The binder, an antibody Fv, covered a mixed surface on the chemotaxis protein CheW from Desulfatirhabdium butyrativorans: a loop rich in basic residues, strands bearing aspartates, and a hydrophobic patch formed by another loop and a helix. All structures and binding outcomes described here were computed, and none was measured.

Target sequence: MDVLTFQVGGEWYGLDAGIVHRVVEEYAVYPVPMMPMFYKGLLFYRGDLYDVIDLGVLLGSKPATGSRLMLFRWRHHAMAFLADVIGSIRLLEDRSKDRIVLETGEIVRILPMERWIERILNNGHGSGEIQADLPAGIG

Starting design: VH: QVQLVQSGGGLVKPGGSLRLSCAASGFTFSSDTMSWIRQAPGKGLEWVSDIGTDSDETEYADFVKGRLTISRDNVKNSMYLHMNSLRVEDTAVYYCARWHFSRLVWGQGTLVTVSA VL: EIVMTQSPGTLSLSPGETATLSCRASQMIRLRKLAWYQQRRGQAPRLLIYGAFIRATDTPDRFRGSGSGTDFILTISRLEPEDFAVYYCQYDGPYTLTFGQGTKLEIK

A model of the two together, with the target as the first chain:
């Protein structure tokens, strides 16, 4: 699996590079009221509507301070993850592993995308539900 | 010009089998999630199944119970619904549908009638 | 699993009037993952509104979507003869799609 590495809230994460179809740095986000704190708004990009998510907030870390968006589609759902730094693509040979160690010694935590996408799409009110479902050691 | 052309419907007895086909053109078929949705006569719309860009990425409604199987052939730009152990309550118009990003685009529908 | 309940089941109105169709979700829909479809007699469904309020390309501006959370509304102003059809709301879940049972808009 090719893993796209990125940093948000001072922590390194990775996701399947195969689902990311674009990274954009210049865009306009349409704010939507009464949404969870991790939700930044809507992006119209090339004929579709993307939900813009601050992964720092979603993962219980620091809010994103950068302006880079990783645009992806999971099934038919279009989303964009806001990140501070976009890293390199890394090969993960053992798909059972949940992390990669960088040359700097820093740890990249591989996001379990199905679990996080379900939280994003289904979590209506529960900031506590997000906390209850966070894996130990992501902090 | 996006087209979804459906075929393979008809009359079948309970316990029988059918294969519905959906031939796609005018878009990059291999890049889109596809759905089957059905509508019994005089009734509402009911989701049946989805298939992702990877043929192993499938979801089914609970009522399917392994009797209906979705598949796709990205070389032939076609999606299929393999129907087995058919029951009278499976009588419906079956729609194939394409996800154009977050928007469903529907085929014309194919009637399946299951009666003794 | 989210259940989508539409009301009324049937709405009888005359051309020129305004129709208000309701769709209620059994659980909160936080990201506005809701769509509205029109189905005329003998035709496949047609997308009208997605993202709860965004009109599809060919949807006339007399169709307006609104609502959030559990309560969503489709408003059709200045009803035209072709608007007398069945309308479905649809929740777009992570793994499943859920349709409401439909509202039939019929000519009085």
């Amino acid at each position: 699996m090719d893993v796209l590495t990125f940093q948000v809230g001072g922590e390194w994460y990775g996701l399947d590079a195969g689902i990311v179809h674009r990274v954009v740095e210049e865009y306009a986000v349409y704010p939507v009221p009464m949404m969870p704190m991790f939700y930044k708004g809507l992006l119209f990009y090339r004929g579709d509507l993307y939900d813009v998510i601050d992964l720092g907030v979603l993962l219980g870390s620091k809010p994103a301070t950068g302006s880079r968006l990783m645009l992806f589609r999971w099934r038919h759902h279009a989303m964009a993850f806001l990140a501070d730094v976009i890293g390199s693509i890394r090969l993960l040979e053992d798909r059972s592993k949940d992390r990669i160690v960088l040359e700097t010694g820093e740890i990249v935590r591989i996001l379990p995308m199905e679990r996080w996408i379900e939280r994003i799409l289904n979590n209506g009110h529960g900031s506590g539900e997000i906390q209850a479902d966070l894996p130990a050691g992501i902090g | 010009q996006v087209q979804l052309v459906q075929s393979g419907g008809g009359l079948v007895k309970p316990g029988g089998s059918l294969r519905l086909s959906c031939a796609a053109s005018g878009f990059t078929f291999s890049s889109d999630t596809m759905s089957w949705i059905r509508q019994a006569p005089g009734k509402g719309l009911e989701w049946v199944s989805d298939i992702g860009t990877d043929s192993d990425e499938t979801e089914y409604a609970d009522f399917v119970k392994g009797r209906l199987t979705i598949s796709r052939d990205n070389v032939k730009n076609s999606m299929y619904l393999h129907m087995n152990s058919l029951r009278v309550e499976d009588t419906a118009v079956y729609y194939c549908a394409r996800w154009h990003f977050s928007r469903l685009v529907w085929g014309q529908g194919t009637l399946v009638t299951v009666s003794a | 699993e989210i259940v989508m309940t539409q009301s009324p089941g049937t709405l009888s109105l005359s051309p020129g009037e305004t129709a208000t169709l309701s769709c209620r979700a059994s659980q909160m829909i936080r990201l506005r993952k809701l769509a509205w479809y029109q189905q005329r007699r003998g035709q496949a469904p047609r997308l009208l509104i997605y993202g709860a309020f965004i009109r599809a390309t060919d949807t006339p501006d007399r169709f307006r979507g609104s609502g959030s959370g559990t309560d969503f509304i489709l408003t059709i102003s200045r009803l035209e003869p072709e608007d007398f059809a069945v309308y479905y709301c649809q929740y777009d879940g992570p793994y499943t799609l859920t349709f409401g049972q439909g509202t039939k808009l019929e000519i009085k």

Residues are numbered sequentially along each chain, and the binder's are marked heavy or light. Each mutant was made from, and compared with, the best design so far, called the parent.

The first mutant, light Y95E, replaced a CDR-L3 tyrosine that lay against the target's Trp74, Arg75 and Glu118. Due to Y95E, the predicted interaction was severely undermined. No reliable binding mode emerged, probably because the substitution both removed a ring and brought a negative charge near target Glu118. The starting design remained the parent.

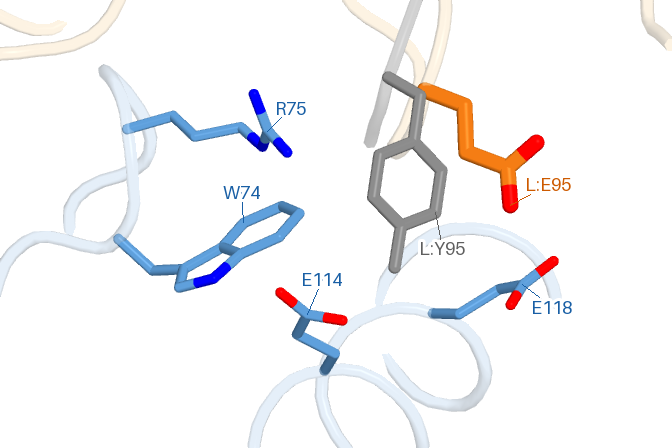
Light Y95E, laid onto the parent's pose, near target Trp74, Arg75, Glu114 and Glu118, with the old side chain gray, the new one orange and target residues blue. Each close-up shows one of several predicted models, with close polar atoms joined by dashes; the text counts only contacts that most of the models share.

Heavy D50E lengthened a CDR-H2 aspartate that only grazed target His76. It rendered the binder more potent in predicted binding. Heavy Glu50 hydrogen-bonded to His76, suggesting that one extra methylene brought the carboxylate within reach. Elsewhere, light Leu31 gained contact with target Asp51, while heavy Asp32 lost its salt bridge to target Arg73. This mutant became the parent.

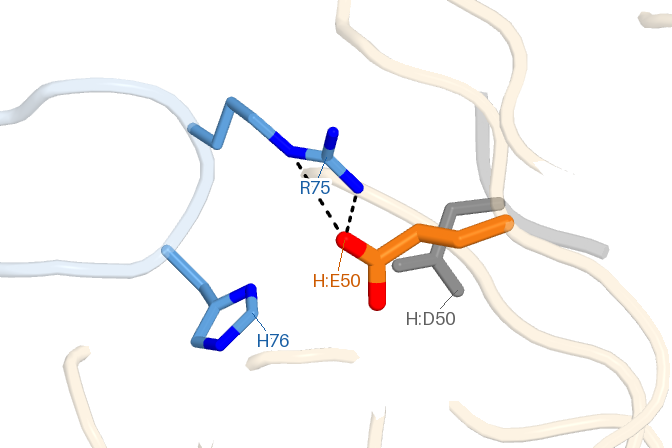
Heavy D50E beside target Arg75 and His76.

Light R32Y changed a CDR-L1 arginine in marginal contact with target Val32 and Met35. The result was likely worse binding. The tyrosine reached target Leu42, but the binder shifted and light Leu31 lost contact with target Met35, Tyr39 and Asp51. The ring apparently cost its neighbor more than it contributed, and the parent was kept.

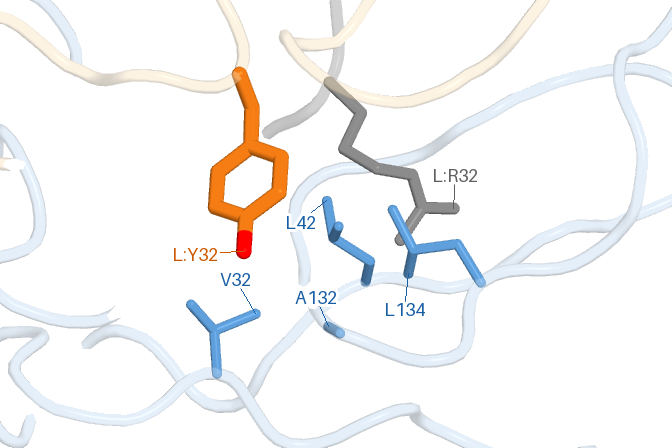
Light R32Y with target Val32, Leu42, Ala132 and Leu134.

Light Y95K returned to the CDR-L3 tyrosine, which in this parent also hydrogen-bonded to target Glu118. Bearing this substitution, the binder was predicted to bind with about the same strength. The lysine still rested on target Trp74 and formed salt bridges with target Glu114 and Glu118, which plausibly compensated for the ring. This acidic neighborhood would also explain why glutamate had fared so differently. Tyrosine was retained.

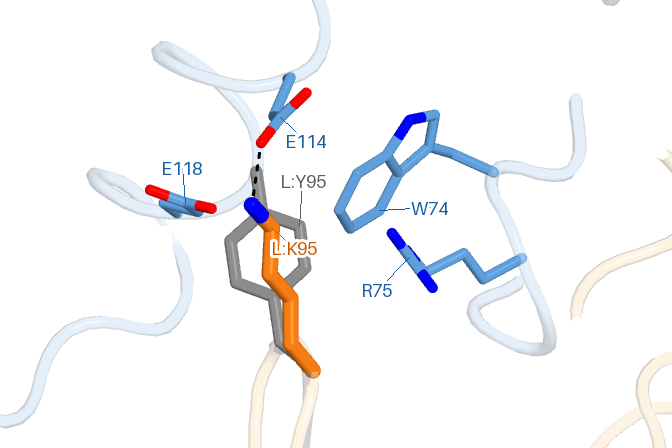
Light Y95K with target Trp74, Arg75, Glu114 and Glu118.

Heavy E50F put an aromatic ring in place of the glutamate bonded to target His76. Much weaker binding was computed, and the mutant was discarded. It had no dependable pose; phenylalanine could not supply the hydrogen bond and may have crowded the site.

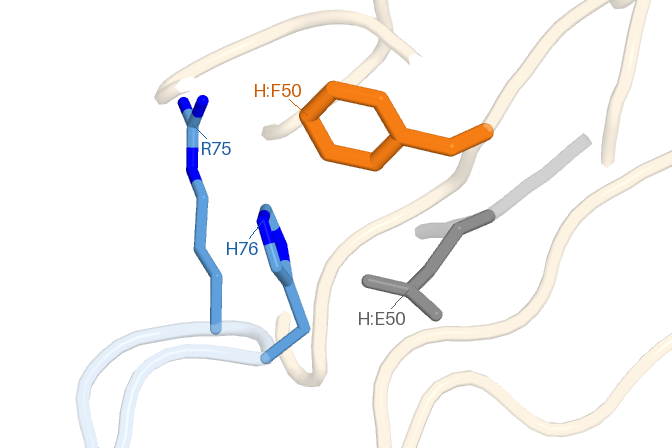
Heavy E50F beside target Arg75 and His76.

Heavy R103V removed a CDR-H3 arginine that hydrogen-bonded to the backbone of target Gly47. With valine there, the modelled interaction was undermined. The new residue made no lasting target contact, presumably being too short and lacking a side-chain donor. As the binder moved, light Arg30 gained a bond to the backbone of target Ile120, but light Leu31 left target Asp51. The arginine stayed.

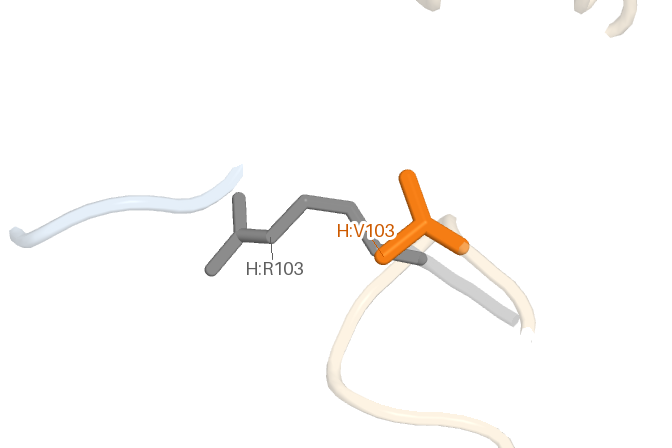
Heavy R103V, with the parent laid onto the mutant's pose and no target residue near enough to draw.

Heavy E50L exchanged the glutamate at target His76 for a nonpolar residue of similar size. It rendered the binder far less potent in predicted binding, again without a credible pose. Because leucine fared like phenylalanine, the loss of the carboxylate was a likelier explanation than bulk alone. Glutamate was kept.

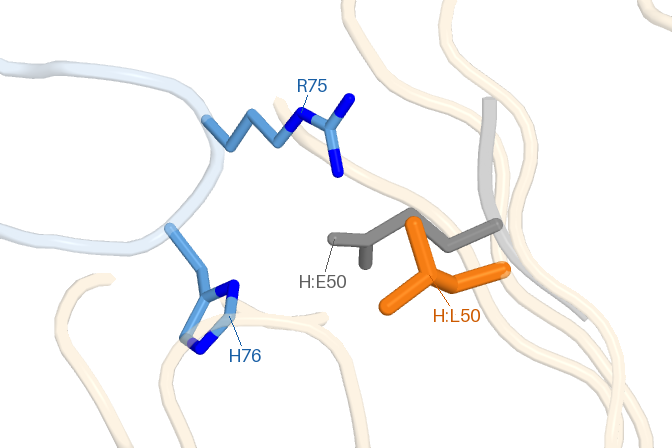
Heavy E50L beside target Arg75 and His76.

Heavy W99T shrank a CDR-H3 tryptophan that pressed against target His76. The outcome, in short, was likely much worse binding. The complex could not be modelled with confidence, perhaps because threonine offered the histidine too little surface. The parent stood.

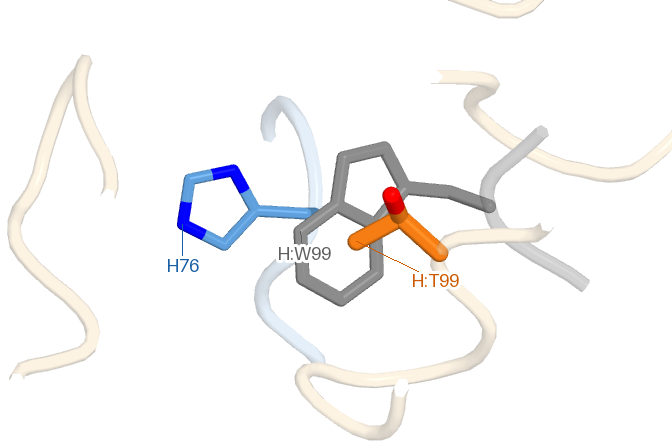
Heavy W99T beside target His76.

Heavy T33W enlarged a CDR-H1 threonine that scarcely reached target Arg75 and His76. Carrying it, the binder was expected to bind more strongly. The tryptophan lay against both residues and hydrogen-bonded to the Arg75 backbone, a combination suited to an indole, with its broad face and NH donor.

The binder also repositioned. Light Met28, Arg30 and Arg32 gained contacts with target Pro36, Ile120 and Leu42, respectively, while light Leu31 left target Met35 and Tyr39 and light Lys33 left target Leu121. This mutant became the parent.

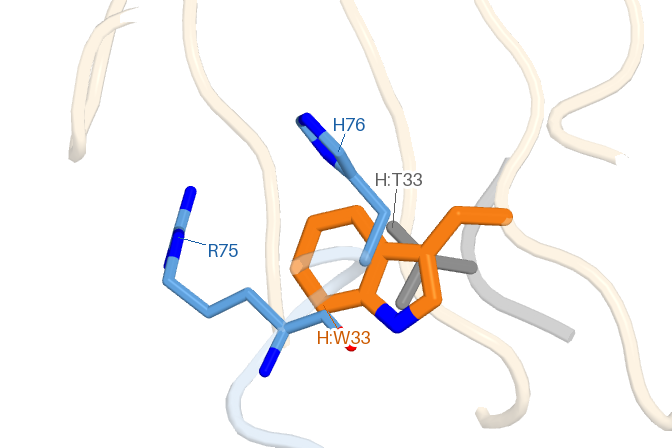
Heavy T33W beside target Arg75 and His76.

Heavy W99S replaced the CDR-H3 tryptophan on target His76 with serine. Computed binding was far weaker. The serine hardly met His76, and CDR-H3 contacts rearranged as the pose shifted: heavy Ser102 lost its hydrogen bonds to target Asp48, heavy His100 gained one, and heavy Phe101 moved from target Gly47 to Arg73 and Ala78. As with threonine, a small side chain seemed unable to stand in for the ring, so tryptophan remained.

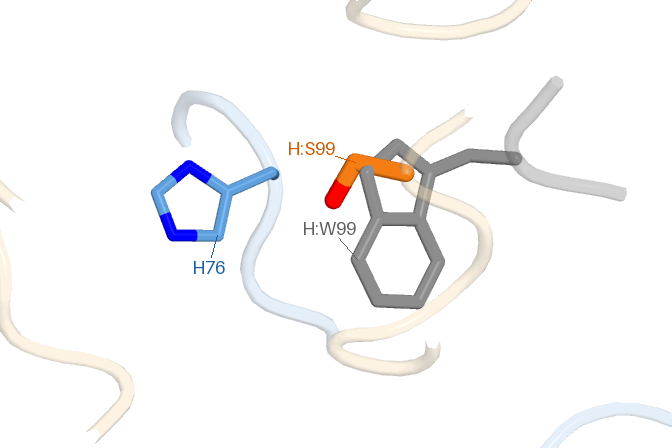
Heavy W99S beside target His76.

Light R30S shortened a CDR-L1 arginine that lay across target Pro36, Ile120, Leu121 and Gly124 and bonded to the Asn123 backbone. The substitution weakened the predicted interaction. Serine merely brushed target Asp51, and in the shifted pose light Leu31, Arg32 and Lys33 lost their existing interactions with that aspartate. New contacts, of light Arg32 with Asp51 and light Lys33 with target His77, apparently did not compensate. The mutant was set aside.

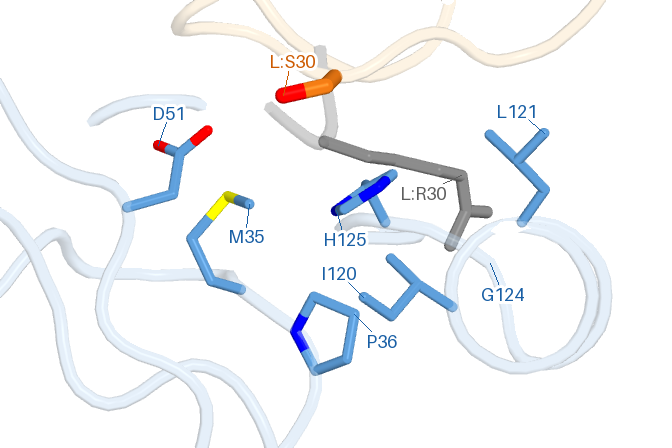
Light R30S with target Met35, Pro36, Asp51, Ile120, Leu121, Gly124 and His125.

Light R30L replaced the same arginine, spanning target Pro36 and the helix, with leucine. It left the binder about equally potent in predicted binding. Leucine preserved the contacts with target Pro36, Ile120 and Leu121 without the hydrogen bond. Read alongside serine, this suggested that the arginine's hydrocarbon portion mattered more than its charge. The parent was unchanged.

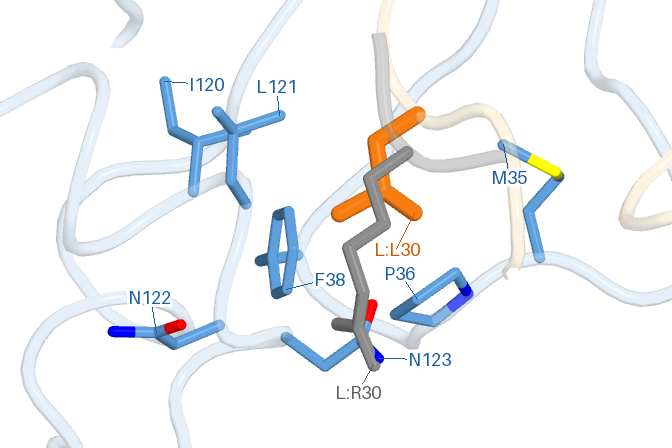
Light R30L with target Met35, Pro36, Phe38, Ile120, Leu121, Asn122 and Asn123.

Heavy W33L substituted leucine for the tryptophan that covered target Arg75 and His76 and bonded to the Arg75 backbone. Worse binding was the prediction. Leucine touched both residues but lost the hydrogen bond. The binder shifted, gaining some CDR-L1 contacts but losing others, along with a bond from heavy Ser102 to the backbone of target Leu49. The indole's size, its donor or both probably mattered, and it was retained.

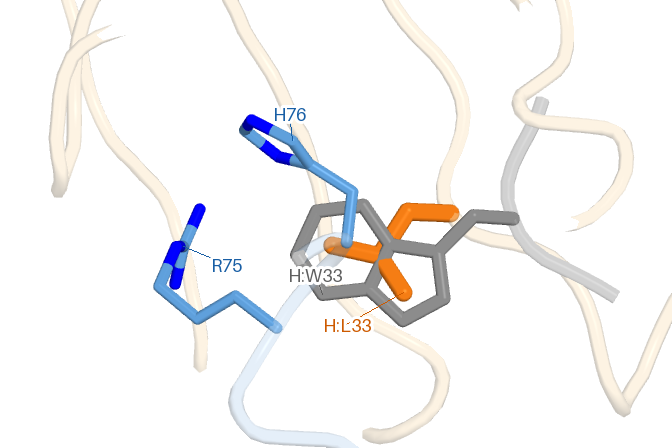
Heavy W33L beside target Arg75 and His76.

Light R32Y was then made in the parent carrying heavy Trp33, where the arginine rested on target Met35 and Leu42 and bonded through its backbone to target Asp51. Bearing the substitution, the binder was predicted to bind more strongly. Tyrosine kept those contacts and added target Val32 and Tyr39. Light Met28, Arg30 and Leu31 also gained interactions with target Met34, the Ile120 backbone and His77, respectively.

The two parents given R32Y differed only by heavy T33W, so the repositioning it caused had probably let the ring fit the hydrophobic patch. A substitution's value could thus depend on a residue in the other chain. This mutant was adopted.

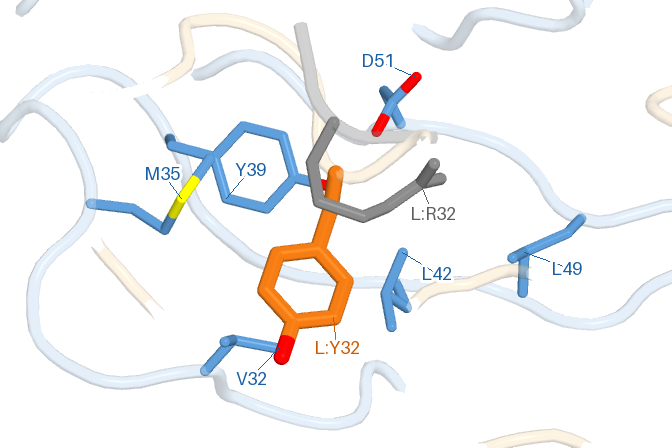
Light R32Y with target Val32, Met35, Tyr39, Leu42, Leu49 and Asp51.

The best design therefore carried heavy T33W+D50E and light R32Y. It had a confidently modelled interface and was predicted to bind far better than the starting design.

Final design: VH: QVQLVQSGGGLVKPGGSLRLSCAASGFTFSSDWMSWIRQAPGKGLEWVSEIGTDSDETEYADFVKGRLTISRDNVKNSMYLHMNSLRVEDTAVYYCARWHFSRLVWGQGTLVTVSA VL: EIVMTQSPGTLSLSPGETATLSCRASQMIRLYKLAWYQQRRGQAPRLLIYGAFIRATDTPDRFRGSGSGTDFILTISRLEPEDFAVYYCQYDGPYTLTFGQGTKLEIK

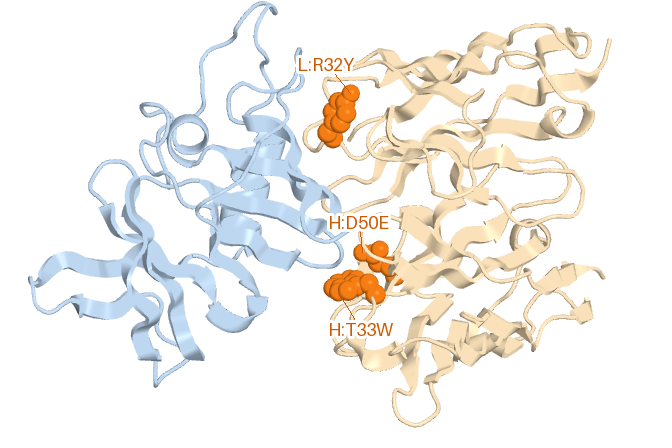
The final complex, with the target pale blue, the binder pale orange and side chains differing from the start as orange spheres.

The predictions favored surrounding the target's Arg75 and His76 with tryptophans at heavy 33 and 99 and a glutamate at heavy 50, which in the final model formed both a salt bridge to Arg75 and a hydrogen bond to His76. Arginine was preferred to valine at heavy 103, where it reached the target's Gly47 backbone. On the target's hydrophobic patch, they favored a side chain with ample nonpolar surface at light 30, either arginine or leucine, and tyrosine at light 32 once heavy Trp33 was present. Light 95, beside target Trp74, accepted tyrosine or lysine. They disfavored glutamate at light 95, nonpolar residues at heavy 50, and smaller side chains at heavy 33 and 99 or serine at light 30.